# Varying a minibinder against UreE

The target is the urease accessory protein UreE from Bacillaceae.

Target sequence: MIIEKIVTNIEQMAKEDLDKRHKEKVYLESAHLVKRIQRVTTDHGTEIGIRLKDPRDLVAGDVLFMDDKNMIIIDVLSDDLIIISPRSLQEMGTIAHQLGNRHLPAQFEEDEMLVQYDYLVEELLQELQIPFRREDRKVKQAFRHIGHSHES

Starting minibinder: MIEELKKIGRELIKKKKSFKITFEKDGKKSYIYVFAKSDYAEDSLEIALNFFRKNPEAKLIKITPLN

Predicted starting complex, target first:
Amino acid sequence: MIIEKIVTNIEQMAKEDLDKRHKEKVYLESAHLVKRIQRVTTDHGTEIGIRLKDPRDLVAGDVLFMDDKNMIIIDVLSDDLIIISPRSLQEMGTIAHQLGNRHLPAQFEEDEMLVQYDYLVEELLQELQIPFRREDRKVKQAFRHIGHSHES
Amino acid sequence: MIEELKKIGRELIKKKKSFKITFEKDGKKSYIYVFAKSDYAEDSLEIALNFFRKNPEAKLIKITPLN
């Protein structure tokens, strides 16, 4: 089976439409969400070739296949994250600049910054005395290095 | 649990002690670092309190001083 287009995302579906279908899952590490061309195997043993024509990352909950009775869904494995809670714009600016200089990608949610666990980041945050936590968490999107796309 | 965090708030603010707060959520252990850096000690405490308010299922395991 070859998939060239994402049908929809589960977050855009009504609960009734989700509940009436059998769900087959593709478990991916978050780092693999950027791979528009890859071979994957579902939790039922189905082999799928992903070859997206459109330039977009896979996202958690993306539906690879759907008919009246069945659907195949991307499910993302948890990441070991550092969640950074800067207490001021100066703290946010400082840590964002430092991580940018190290080419470390980040995601942002409200007043928090998310990065993958790296002991050097943990040491930096302790040195800067910026509050943070460590947590296993499923992200919806891949962590992208800015240099990958050059569309800045 | 929030009352225990309030008790260490005095040490964070008055004695300039920083802490590693170890908790369990969804069967996994993790931690929060809060720092007594002078102008931000109260903000650091509030960050930890807000986390546990938003995550009532999280269980405090221990609190470890960093200094």

All structures and binding effects here are computed predictions, not laboratory measurements.

1. S30L, on the binder's second strand, is predicted to be strongly damaging relative to the starting design, our reference until a candidate beats it. The serine hydrogen-bonds to the backbone of target R134, whereas the leucine version has no reliable binding pose. Leucine's side chain cannot make that bond and may be too bulky so near the target's backbone.

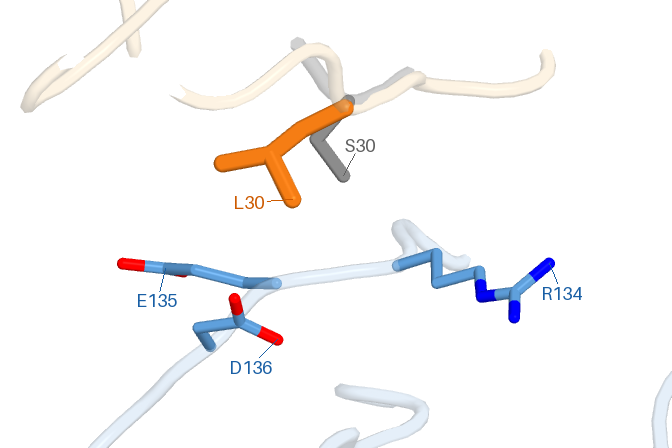
S30L beside target R134, E135 and D136, with the old side chain in gray, the new one in orange and target residues in blue. In every panel, a dashed line is a polar contact in that particular model; a bond that most other predictions lack is treated as absent in the text.

2. The pair K25R/I32E is predicted to be damaging. In the reference, K25 on the first strand forms a salt bridge with target E135, and I32 on the second rests against target R133. The candidate cannot be placed with confidence. Arginine preserves a charge while glutamate introduces one, which makes I32E the likelier cause, but the two effects are not separated.

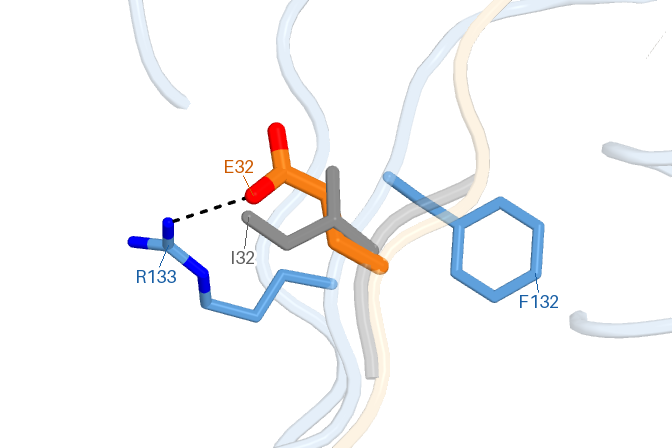
I32E near target F132 and R133.

3. Heavy damage is predicted for F35Q. The binder's F35 reaches from a loop to touch target Q126, Q129, I130, P131 and F132, and with glutamine no convincing complex emerges. A flexible, polar amide is probably a poor match for this partly nonpolar patch.

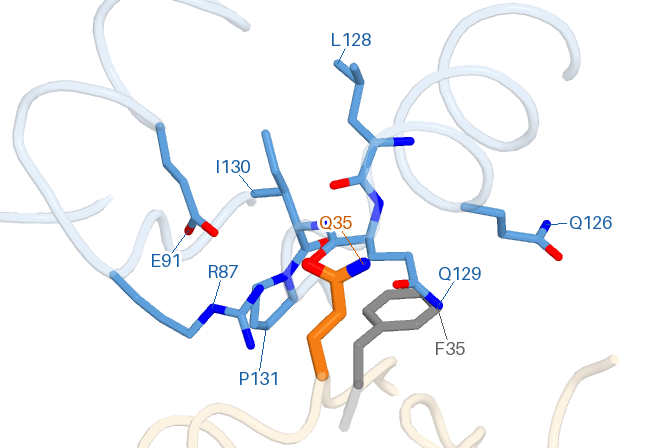
F35Q laid onto the reference pose, with target Q126, Q129, I130 and P131.

4. I32W is also predicted to be very damaging. Isoleucine's packing against target R133 gives way to an uncertain pose. Its binder neighbors, Y31 and Y33, pair backbone to backbone with target R134 and F132, so a large indole ring may keep the two strands from lining up.

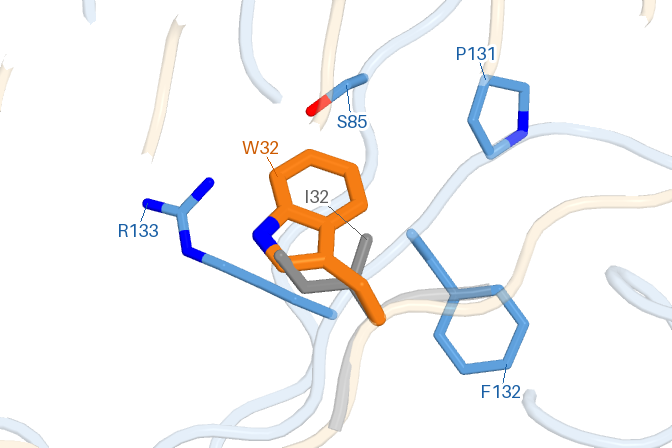
I32W with target S85, P131, F132 and R133.

5. At the same position, I32R comes out as strongly damaging in the prediction. No dependable pose remains to show what becomes of the contact with target R133. A long, positive side chain beside another arginine plausibly brings both crowding and repulsion.

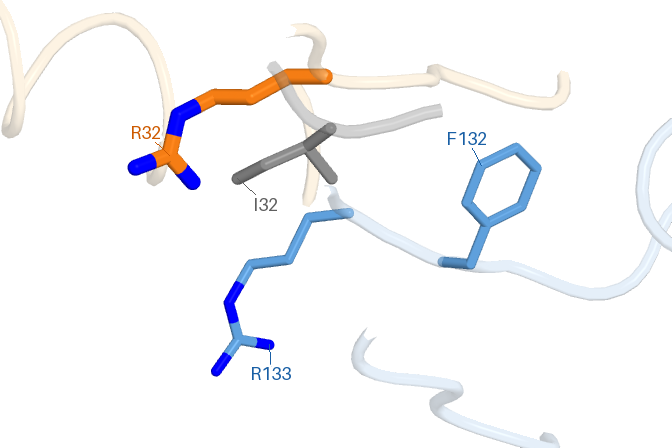
I32R alongside target F132 and R133.

6. F23G, on the binder's first strand, is predicted to be severely damaging. The phenylalanine only grazes target R134, so direct contact hardly explains why the modelled complex becomes unreliable. Glycine removes the ring and favors strands poorly, which may undermine the binder's own fold.

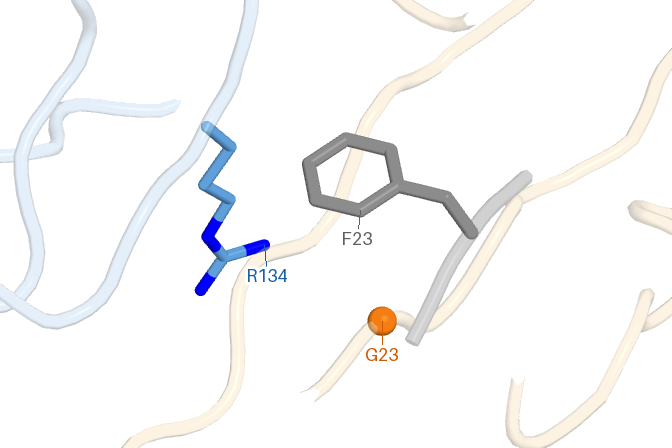
F23G and target R134.

7. The prediction for F51V, in the binder's second helix, is damaging. F51 lies against target R133, while the valine candidate has no well-defined placement. Valine is probably too short to reach, and it lacks the flat face that aromatic rings offer an arginine.

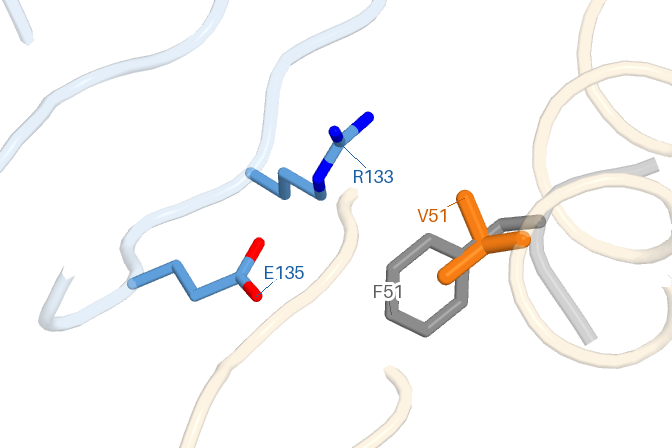
F51V with target R133 and E135.

8. I47M is predicted to be highly damaging. From the same helix, isoleucine fits against target S85 and P131; methionine leaves the docking in doubt. Both are hydrophobic, which suggests that the compact, branched shape matters here.

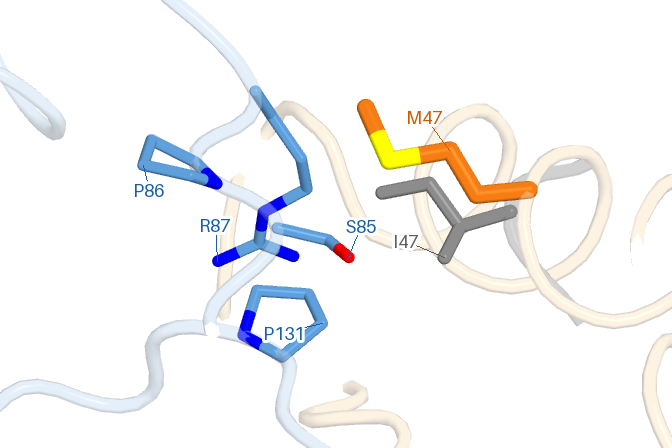
I47M laid onto the reference pose, near target S85, P86, R87 and P131.

9. F51Y is predicted to be strongly advantageous. The ring still lies against target R133, and its new hydroxyl hydrogen-bonds to target E135, a likely source of the gain. Elsewhere, binder S38 picks up a hydrogen bond to target R87, while binder S30 loses its bond to target R134 and binder Y31 its contacts with target E122. This candidate becomes the reference.

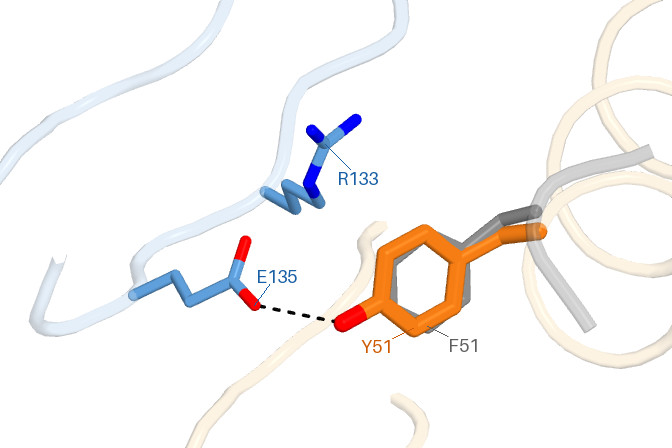
F51Y with target R133 and E135.

10. Together, S30G/F35V are predicted to be damaging. Binder S30 now sits against target E135, whereas glycine merely brushes target R134. Valine keeps target Q129, I130 and P131 but loses Q126 and F132. New contacts from binder F23, Y31 and K37 to target E135, E122 and Q129, respectively, do not compensate. Reduced packing or a more flexible strand could be responsible.

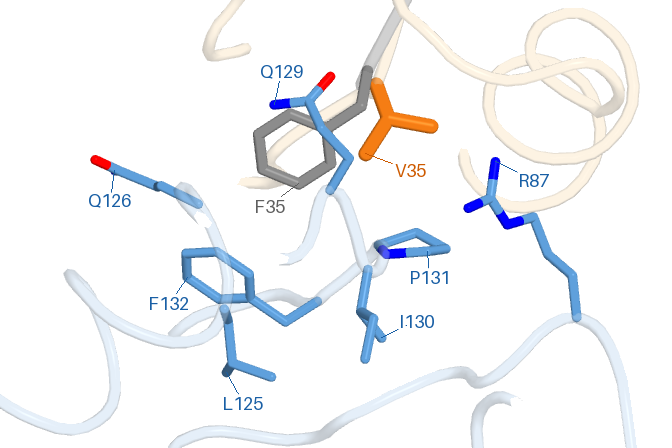
F35V among target Q126, Q129, I130, P131 and F132.

11. For F35H, the predicted effect is severely damaging. Phenylalanine's broad contact with target Q126 and Q129 through F132 is replaced by no trustworthy pose at all. Histidine is aromatic but polar, so, as with glutamine, the patch may object to being covered by polar atoms.

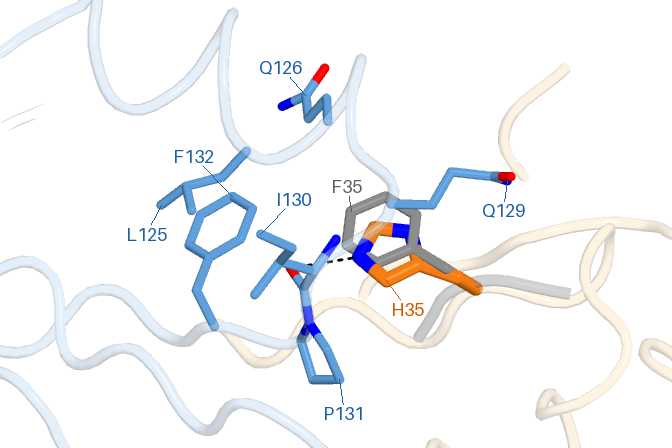
F35H among target Q126, Q129, I130, P131 and F132.

12. The double loop replacement F35A/K37N is predicted to be advantageous. Alanine retains only target Q129 from the ring's partners, and asparagine keeps lysine's backbone hydrogen bond to Q129 while also packing against it. Binder S18 gains a hydrogen bond to that same glutamine, and binder Y31 bonds to target E122 again and touches target F132. A small residue at binder position 35 may let its neighbors settle closer, though neither replacement can be credited alone. Both enter the reference.

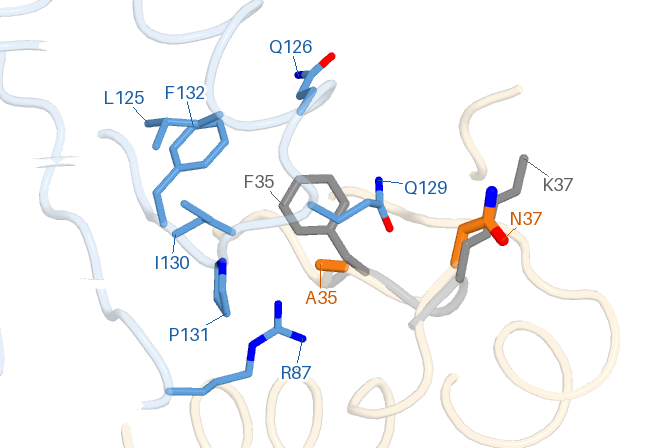
F35A/K37N with target Q126, Q129, I130, P131 and F132.

13. N37L is predicted to be advantageous as well, and is carried forward. Like asparagine, leucine rests against target Q129 and hydrogen-bonds to it through the binder's backbone, a bond that needs no polar side chain. The unchanged contacts do not explain the gain.

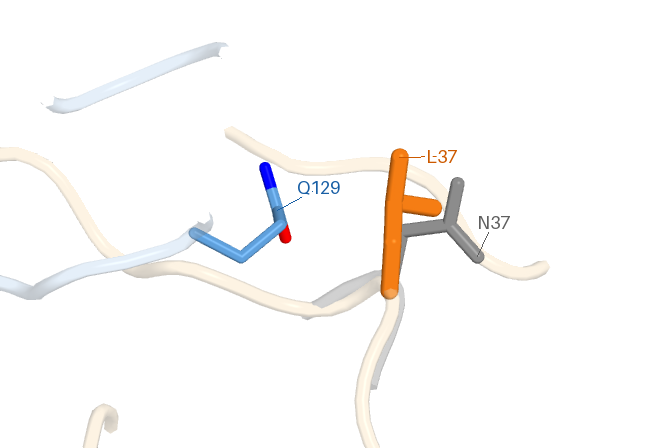
N37L beside target Q129.

14. S18Q/S44R is predicted to be very damaging. In the reference, loop residue S18 hydrogen-bonds to target Q129, and S44 on the second helix touches target P131. The candidate docks differently: its Q18 just skims target A31, while its R44 bonds to the backbone of target R102, lies against H103 and L104, and forms a salt bridge with D118. Arginine may not fit the original site, although the lost serine bond could also matter. Attractive new contacts need not mean a better design.

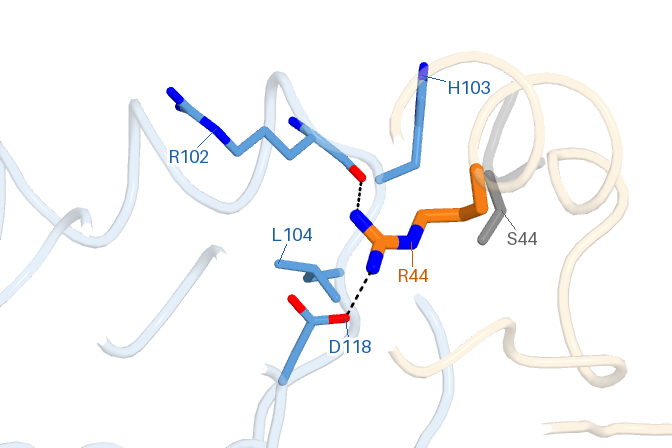
S44R with target R102, H103, L104 and D118, the reference binder laid onto the candidate's pose.

15. Substantial damage is predicted for Y31H, on the binder's second strand. Histidine preserves the backbone pairing and packing with target R134, but loses tyrosine's hydrogen bond to target E122 and its contact with target F132. The salt bridge from binder K20 to target E122 also disappears. Tyrosine's length and hydroxyl appear to secure this side of the interface.

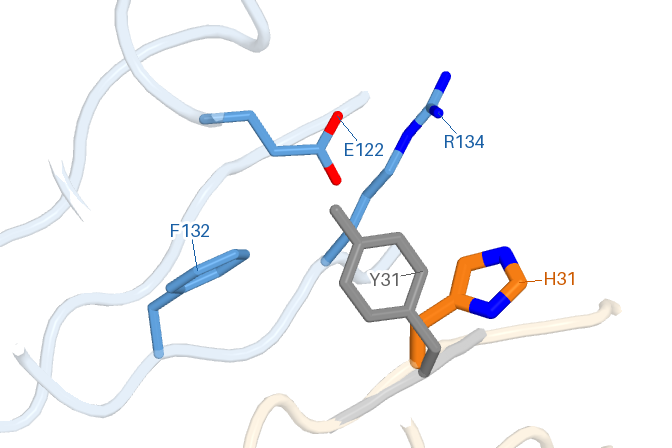
Y31H with target E122, F132 and R134.

16. L66F, near the binder's C-terminus, is predicted to be damaging. Leucine makes only glancing contact with target Q126, and phenylalanine finds no consistent partner on the target. The interface offers little explanation for the decline.

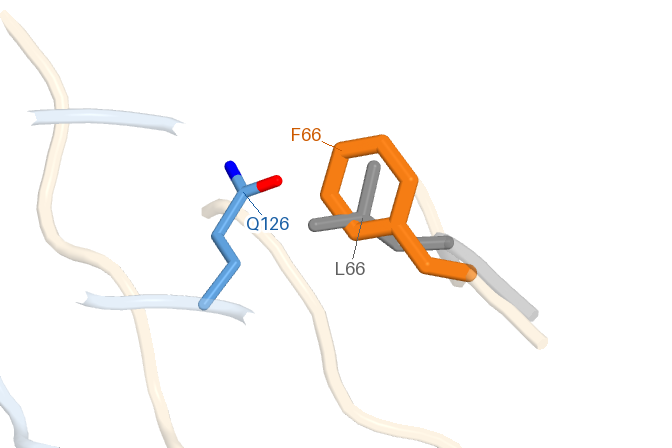
L66F and target Q126.

17. I32N is predicted to be tolerated, with essentially no change, and the reference keeps isoleucine. Packing against target R133 dwindles to a light touch on target F132 and R133. Considered alongside glutamate, tryptophan and arginine, which were tried in an earlier reference, this suggests that modest size and neutrality matter more here than hydrophobic contact.

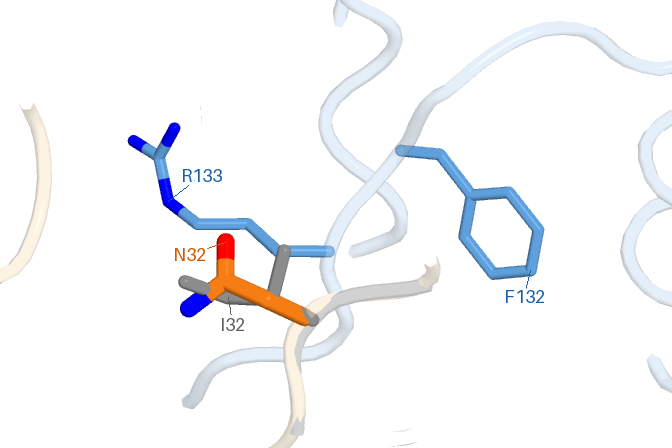
I32N near target F132 and R133.

The best design overall is candidate 13, which carries F35A/K37L/F51Y and is predicted to be far better than the start.

Final sequence: MIEELKKIGRELIKKKKSFKITFEKDGKKSYIYVAALSDYAEDSLEIALNYFRKNPEAKLIKITPLN

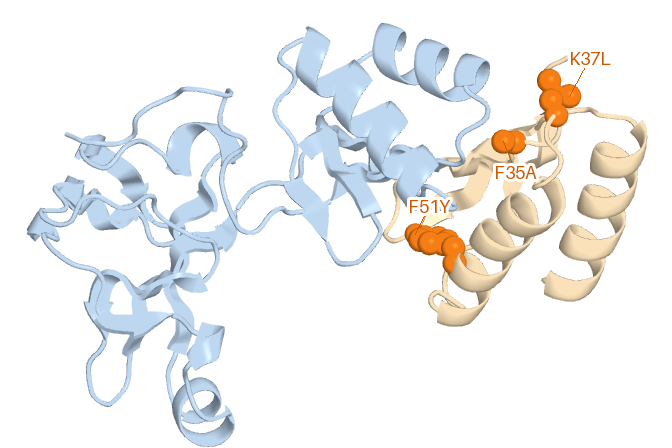
The whole final complex, with the target in pale blue, the binder in pale orange and the side chains of F35A/K37L/F51Y as orange spheres.

Against UreE, the predictions favor a binder strand that pairs with target F132 and R134 through the backbones of Y31 and Y33. Tyrosine at binder position 31 also reaches target E122. The adjacent binder positions seem to prefer modest side chains: serine at 30, and an uncharged residue such as isoleucine or asparagine at 32.

On the binder's second helix, the clearest predicted gain comes from tyrosine at 51, which combines packing on target R133 with a hydrogen bond to target E135. Binder I47 and S44 supply compact side chains against target P131. In the loop, binder A35 and L37 are favored together around target Q129. Binder S38, Y40 and D43 engage target R87, and binder K20 and K25 form salt bridges with target E122 and E135, though none of these is tested alone.

The predictions discourage glutamine or histidine at binder position 35, bulk at 30, bulky or charged residues at 32, methionine at 47, smaller side chains at 31 and 51, and possibly arginine at 44. They also favor keeping binder F23 and L66, even though both scarcely meet the target.